Mutating a minibinder against AP-5 complex subunit sigma-1

The target is AP-5 complex subunit sigma-1 isoform X2, from Percomorphaceae.

Target sequence: MVRCFLIHTVCPVSALSPGESRVLYSRVFGPDEGVLCDQDPELSPEERRLLQKEKVAVVARQVRSAVSLSREASDRQLVEVMPGDEALALQEADSGVVRLRARDPFSEEMSALWLGVQSLGFTLVCEPHENLLLAEGTLRNLTRHCLEHLHMLGQGSEVPSQS

Starting binder, 78 residues: SEKELLRKVKEAEGIETDEDAMAYLDYMVYTALFPHNYGGLPSDEFRRRYRAGLEADKNLKPYLPYVDDVVAAVDAAN

Predicted structure:
């Protein structure tokens, strides 16, 4: 089962971006939030939301590191894509899986399935028994919809588009 | 940044407020991922669970009128 979706920044982060991974969007799925939050009954609702936000940020940092490592290993330079060519940007996307160990950041082992599209990462947090082939298809379709309908590639997105 | 994302959503969909833009984004993500987890259930059970999820979330509740369209699309994909 897919338990979380994130949109966040990824590499290549130059030294100009001092290691901060920024989560732009996140949403949790499942029968209850307890799987992504600790089962600590002493936490207030506000403390639970903050803890969840911290755990999501940990995922984003681990994925950013994995994207950087993957891109460096491939010796492939990031291809600049015109803002109107989201299909090419997705075709050129890097992909991979990060094994999220127990307590780093969730109580159980999880898999972070990711796409690196230029400076953006699109990540699904999946339970250990999820069919990652099906999850990858779902992630690619959701990412394509985000890129095509929301114009999330930041270059030129500020172009005057109307009257 | 989150504000920049919401601005792009507002421009793309002709939405006036940050609150409505976040709700649209939540709905777009929910309707993409809920069927991934639960689309294999019998149609009546999928409908009940899908509707319950919309009712429980302030940002998704305005999309209750579209439940039948989503169920039909999931049924057609099965």
């Amino acid at each position: 089962m897919v338990r979380c979706f994130l949109i966040h920044t990824v590499c290549p982060v130059s030294a100009l971006s001092p290691g901060e991974s920024r989560v732009l969007y996140s949403r949790v799925f499942g029968p209850d939030e307890g799987v992504l939050c600790d089962q600590d009954p002493e936490l207030s609702p506000e403390e639970r939301r903050l803890l969840q936000k911290e755990k999501v940020a940990v995922v984003a940092r681990q994925v950013r590191s994995a994207v950087s490592l993957s891109r460096e290993a491939s010796d492939r330079q990031l291809v600049e894509v015109m803002p109107g060519d989201e299909a090419l940007a997705l075709q050129e996307a890097d992909s991979g899986v990060v094994r999220l160990r127990a307590r780093d950041p969730f109580s159980e082992e999880m898999s972070a399935l990711w796409l690196g599209v230029q400076s953006l990462g699109f990540t699904l947090v999946c339970e250990p028994h999820e069919n990652l082939l099906l999850a990858e298809g779902t992630l690619r379709n959701l990412t394509r919809h985000c890129l095509e309908h929301l114009h999330m590639l930041g270059q030129g997105s500020e172009v005057p588009s109307q009257s | 940044s989150e504000k920049e994302l919401l601005r792009k959503v507002k421009e793309a969909e002709g939405i006036e407020t940050d609150e409505d833009a976040m709700a649209y984004l939540d709905y777009m993500v929910y309707t993409a991922l809920f069927p991934h987890n639960y689309g294999g259930l019998p149609s009546d059970e999928f409908r009940r669970r899908y509707r319950a999820g919309l009712e429980a979330d302030k940002n998704l509740k305005p999309y209750l009128p579209y439940v039948d369209d989503v169920v039909a699309a999931v049924d057609a994909a099965n």

All structures here are computer models, and all binding outcomes are predicted from them rather than measured.

1. Could D26E with F34Y give the binder a tighter hold on the target? No, the predicted hold stays similar. Both positions lie in the binder's second helix. Glu26 keeps the hydrogen bond to target Tyr25 and the salt bridge to target Arg27 that Asp26 makes, so either acid seems to serve. Tyr34, like Phe34, only grazes target Phe29. The starting design remains the reference, the best design so far, on which each mutant is built.

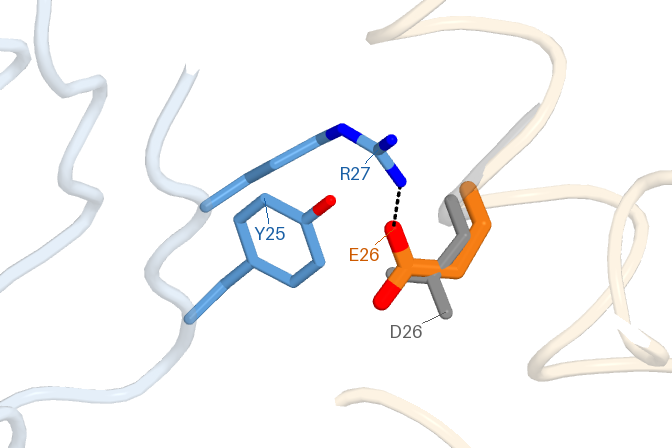
D26E beside target Tyr25 and Arg27, with the old side chain gray, the new one orange and target residues blue, as in all the close-ups. Only one of the repeated predictions is pictured each time, with dashes for its possible hydrogen bonds; a bond that most other predictions lack is treated as absent in the text.

2. What does E11D with L33Y do to binding? Nothing notable; predicted binding holds steady. Position 11, in the binder's first helix, has no lasting target contact with either acid. Leu33, in the second helix, nestles among target Phe5, Phe29, Leu124 and Leu142, whereas Tyr33 keeps only Phe29. The contacts do not explain why this loss costs so little.

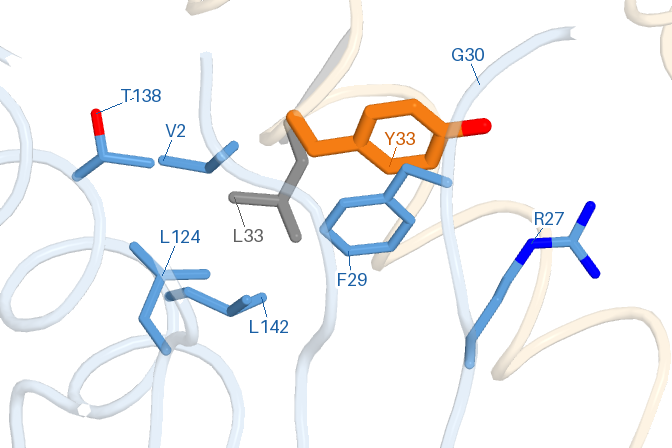
L33Y with nearby target residues, including Phe29, Leu124 and Leu142.

3. Does V9M with L33W strengthen or weaken the complex? In the model it does neither. Met9, in the first helix, rests on target Leu150 as Val9 does. Trp33 retains only target Phe29 from leucine's hydrophobic cluster, and the binder shifts its pose. A large ring may fit this recess less closely while still covering enough nonpolar surface to compensate.

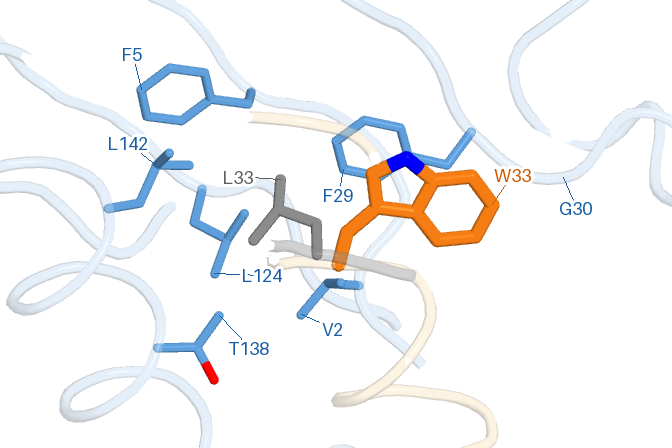
L33W among target residues including Phe5, Phe29, Leu124 and Leu142.

4. True or false: compared with the reference, S1T with L33Y changes binding very little. False; predicted binding deteriorates. Ser1, at the binder's tip, brushes target Arg22 and Leu24, while Thr1 has no stable contact. Tyr33 again keeps only target Phe29, and binder Val29 loses target Arg27. Mutant 2 shows the same losses around Tyr33 without a penalty, so the tyrosine alone cannot be blamed.

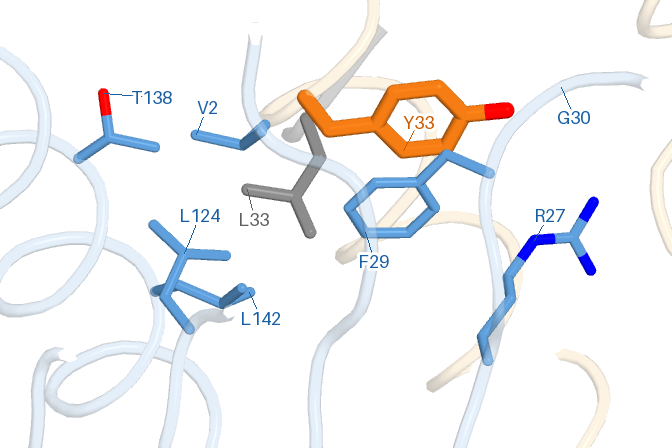
L33Y with target Arg27, Phe29, Leu124 and Leu142 among the residues drawn.

5. Does the Y30N and N37H mutant outperform the reference? No, it is predicted to bind far worse. In the second helix, Tyr30 lightly touches target Arg27 and Phe29, and Asn30 skims only Arg27. His37 preserves Asn37's contacts with target Met1 and Val2, including the hydrogen bond to the Val2 backbone. The neighbors fare less well: binder Val29 loses target Arg27, Leu33 loses target Phe5, and Tyr38 loses target Met1. Either mutation could be unsettling the helix's fit.

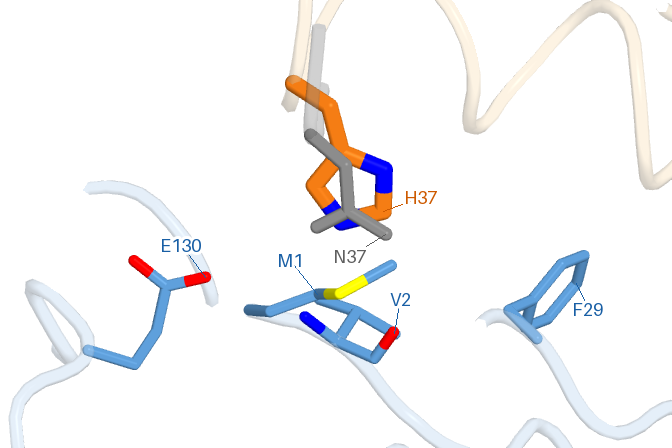
N37H near target Met1, Val2, Phe29 and Glu130.

6. Good or bad for binding: M28N with V29L? Very bad, the prediction says. Met28, in the middle of the second helix, lies against target His145, a contact the shorter, polar Asn28 does not sustain. Val29 fits against Phe5, Tyr25, Arg27 and Phe29 on the target's strands. Leu29 trades Arg27 and Phe29 for target Leu142, which suggests that being hydrophobic is not enough here and shape matters too. The two effects cannot be separated.

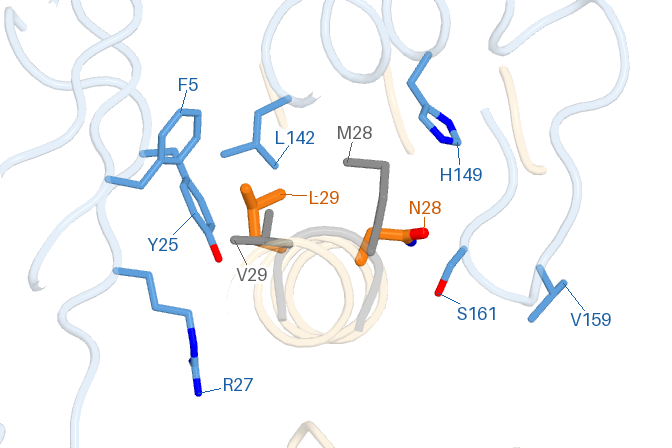
V29L and M28N with target residues including Phe5, Tyr25, Arg27 and Leu142.

7. Could R7N with N37M tighten the binder's hold? No, the modeled hold is looser. Position 7, in the first helix, has no persistent target contact before or after. Met37 touches target Val2 and Phe29, but gives up Met1 and cannot replace asparagine's hydrogen bond to the Val2 backbone. Binder Val29 and Leu33 also lose some packing, making position 37 the likelier cause.

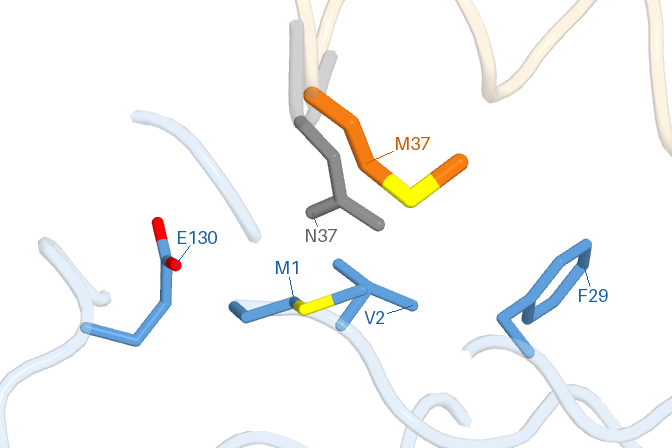
N37M alongside target Met1, Val2, Phe29 and Glu130.

8. What does R7H with H36S do to binding? It weakens predicted binding. His7 stays clear of the target, like Arg7. His36, late in the second helix, fits against target Val2, Leu134, Ala135 and Thr138 and hydrogen bonds to Glu130 and Thr138. Ser36 makes only glancing contact with Val2 and Thr138. Serine is probably too small to supply the histidine ring's combination of packing and polar bonds.

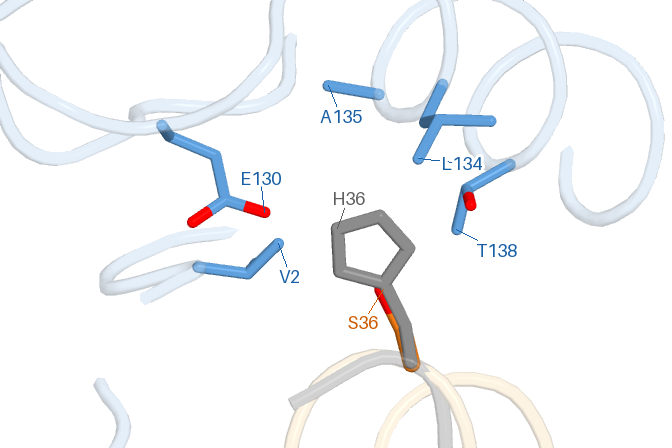
H36S with target Val2, Glu130, Leu134, Ala135 and Thr138.

9. Does Y24I with N37W strengthen or weaken the complex? It weakens the modeled complex greatly. Binder Tyr24, in the second helix, grazes target His145 and Leu150, and Ile24 holds no contact. Trp37 leans on target Met1 and Phe29 but loses Val2 and the backbone hydrogen bond. Binder Leu33 comes away from target Phe5 and Leu124, and new packing by binder Leu5, Leu25 and Val29 apparently does not compensate. The bulky ring may be displacing this end of the helix.

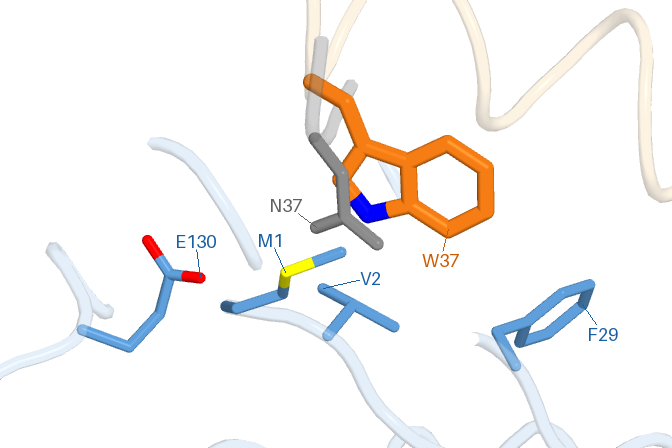
N37W near target Met1, Val2, Phe29 and Glu130.

10. True or false: compared with the reference, D18E with Y30I changes binding very little. False; predicted binding improves. Position 18, early in the second helix, has no regular target contact with either acid. Ile30 settles against target Arg27, which Tyr30 only brushes. Nearby, binder Asp26, Leu33 and Phe34 gain packing with target Tyr25, Val2 and Phe29, respectively, although binder Asp57 loses its salt bridge to Arg27. The smaller side chain may let the helix sit closer, and glutamate favors helices more than aspartate, but neither mutation is tested alone. This mutant becomes the reference.

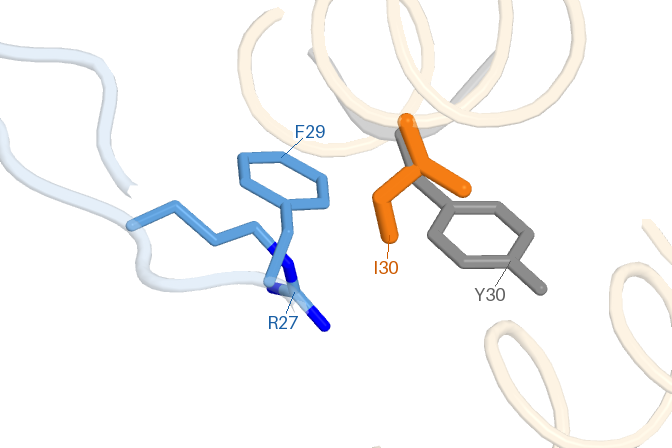
Y30I beside target Arg27 and Phe29.

11. Does the A21R and A32H mutant outperform the reference? No, they are predicted to perform alike. Both sites are in the second helix. Ala21 touches target Leu153 and makes a backbone hydrogen bond with target His149; Arg21 instead contacts Leu150 and bonds to its backbone. His32 keeps alanine's contact with target Leu142, adds His145 and hydrogen bonds to Asn141. The pose shifts and binder Leu33 loses target Val2, so the rearrangement may offset the added contacts.

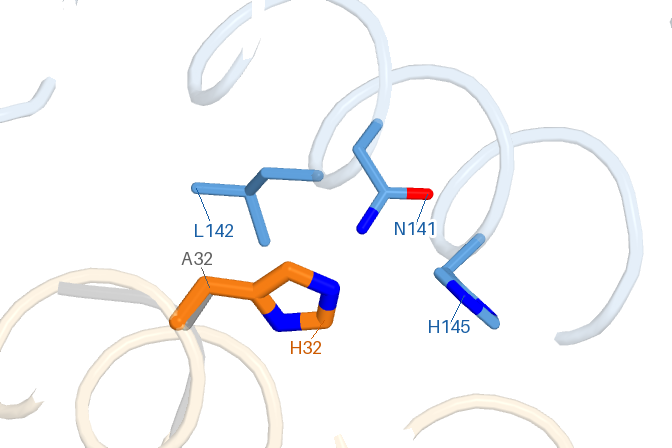
A32H with target Asn141, Leu142 and His145.

12. Good or bad for binding: K3Y with V29W? Very bad, according to the model. Lys3, in the first helix, touches target His145 but sits near the like charge of target Arg144. Tyr3 removes that repulsion and touches Asn141 and His145. Trp29, however, loses valine's contacts with target Phe5 and Tyr25. The pose moves, and binder Asp26 and Ile30 lose packing, though binder Arg7 gains a salt bridge to target Glu148. Together with mutant 6, this suggests little room for anything larger than valine at position 29.

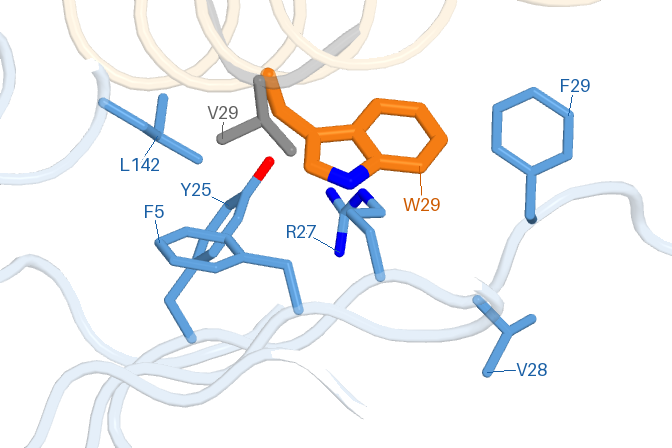
V29W among target residues including Phe5, Tyr25, Arg27 and Phe29.

13. Could H36S with N37F give the binder a tighter hold? No, the predicted hold is much looser. Ser36 retains only target Thr138, with a hydrogen bond, out of histidine's network. Phe37 touches target Val2 but cannot bond to its backbone, and loses Met1. Binder Leu33 also parts from target Val2 and Phe5. Altering both polar residues probably unseats this end of the second helix.

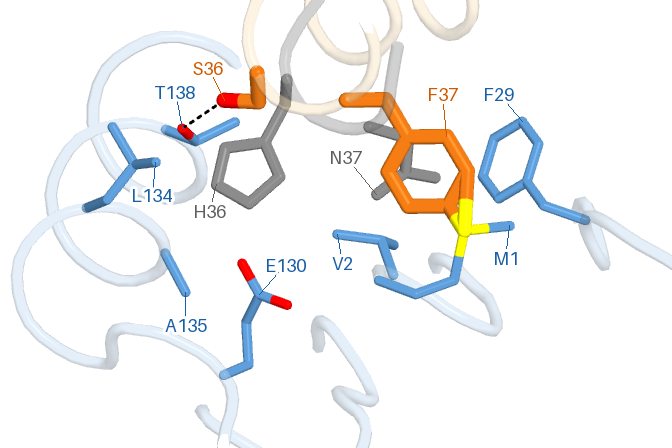
N37F and H36S with target residues including Met1, Val2, Glu130 and Thr138.

14. What does L25Y with H36N do to binding? It weakens binding in the model. Binder Leu25, in the second helix, rests on target Ile7 and Tyr25. The new tyrosine keeps both, reaches target Cys146, His149, Met152 and Leu153, and hydrogen bonds to the Cys146 backbone. Asn36 keeps only histidine's bond to target Glu130, and the pose shifts. Losing the histidine ring plausibly outweighs the gains, leaving the tyrosine's own value uncertain.

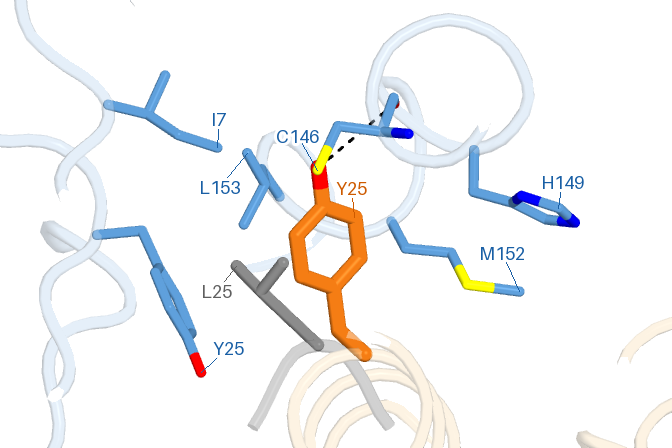
L25Y with target Ile7, Tyr25, Cys146, His149, Met152 and Leu153.

15. Does K3S with Y24F strengthen or weaken the complex? It is predicted to do neither. Ser3 escapes lysine's repulsion with target Arg144 but also gives up the contact with target His145, and these effects may cancel. Binder Tyr24 lies against target His149 in the reference, while Phe24 lies against Leu150. Binder Ala12 picks up target His151.

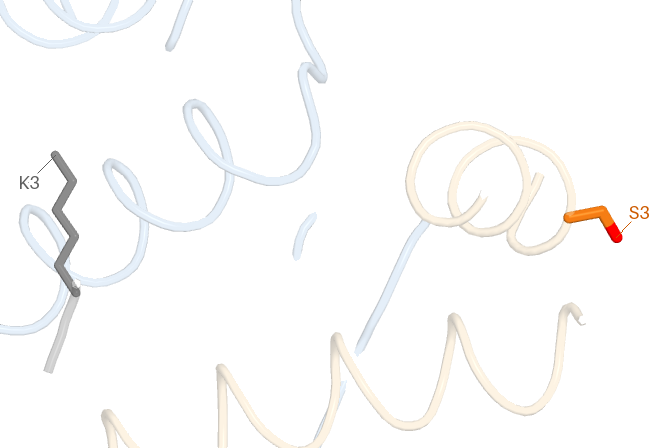
K3S, with the old binder laid onto the new pose and no target residue near enough to draw.

16. True or false: compared with the reference, Y24F with P62R changes binding very little. False; binding is expected to improve. Phe24 keeps tyrosine's contact with target His149, so the hydroxyl appears dispensable. Position 62, in the fourth helix, has no lasting target contact, though replacing proline may steady that helix. Binder Glu2 gains a hydrogen bond to target Asn141, and Asp57 recovers its salt bridge to target Arg27, while Ile30 loses its contact there. Since Y24F brings no gain in mutant 15, it cannot take sole credit. This mutant is the new reference.

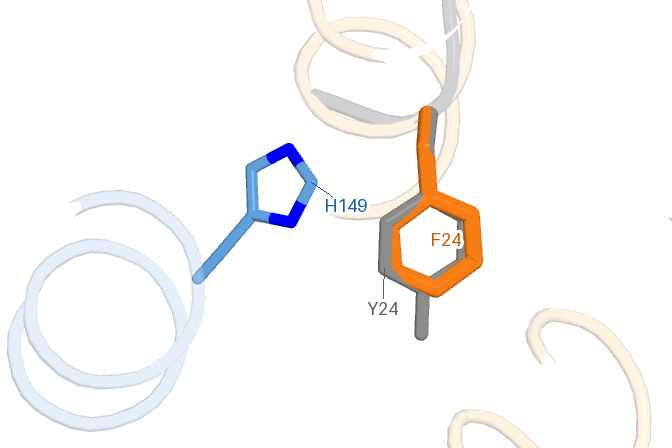
Y24F beside target His149.

17. Does the E18D and F24Y mutant outperform the reference? No, it underperforms badly in the prediction. Both mutations restore starting residues. Asp18, like Glu18, stays off the target, and Tyr24 only skims the target His149 that Phe24 rests on. The pose shifts: binder Glu2 loses its bond to target Asn141 and Leu6 leaves target His145, while Leu5 and Val9 find other partners. The first helix seems sensitive to these small changes, but the local contacts do not explain so large a drop.

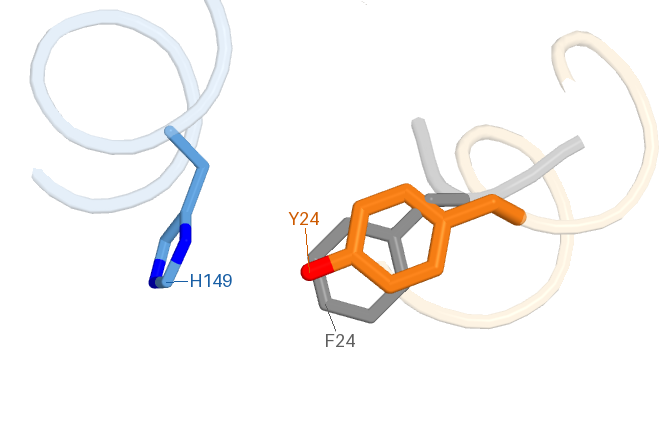
F24Y beside target His149.

18. Good or bad for binding: E18M with A32G? Neither, by the prediction. Met18 reaches Pro160 near the target's C-terminus, where Glu18 has no steady partner. Gly32 loses alanine's contact with target Leu142 and only brushes Thr138. A small gain at one site may balance a small loss at the other, and the reference is unchanged.

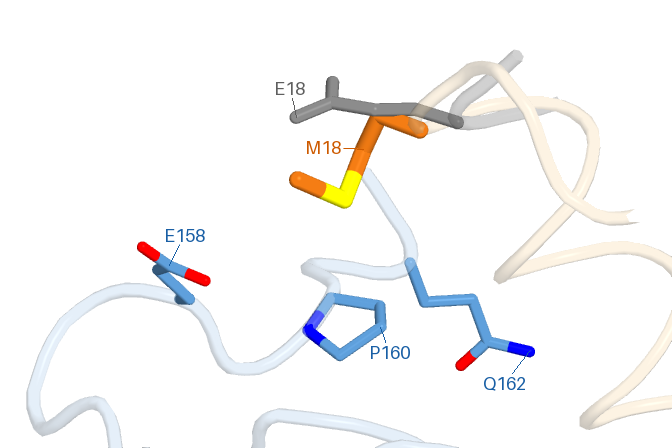
E18M near target Glu158, Pro160 and Gln162.

The best design overall is mutant 16, carrying D18E, Y24F, Y30I and P62R. It is predicted to bind far better than the starting design, with a confidently modeled interface.

Final binder: SEKELLRKVKEAEGIETEEDAMAFLDYMVITALFPHNYGGLPSDEFRRRYRAGLEADKNLKRYLPYVDDVVAAVDAAN

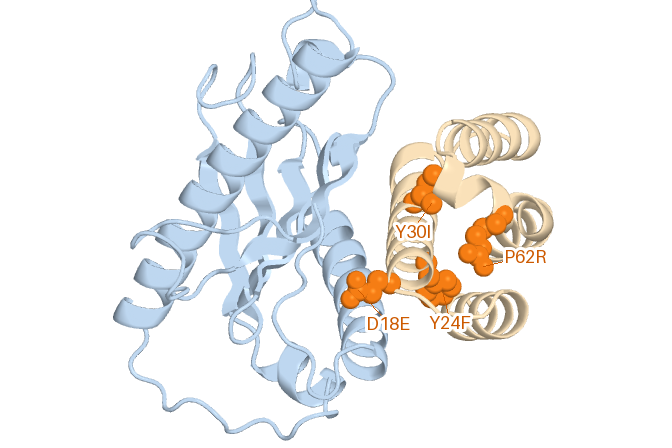
The whole final complex, with the target pale blue, the binder pale orange and side chains that differ from the start shown as orange spheres.

The predictions favor a binder whose second helix carries most of the interface, with hydrophobic Leu25, Val29 and Leu33 against the target's strands and Met28 and Phe24 against the target's helical His145 and His149. Position 29 appears to need a compact side chain. Leu33 has broader contacts than its aromatic replacements, though these are sometimes tolerated. At the helix's end, the models favor His36 for target Glu130 and Thr138, and Asn37 for the target's Val2 backbone. An acid at binder position 26 suits target Tyr25 and Arg27, with support from binder Asp57, while the first helix adds contacts to target Asn141, His145 and His149.

Glu18 with Ile30, and Phe24 with Arg62, are favored as pairs. The predictions argue against enlarging Val29, shrinking His36 or replacing Asn37: every such mutant fares worse, although each carries a second mutation. Extra contacts alone are a poor guide, since mutants that add them while shifting the pose show no predicted gain.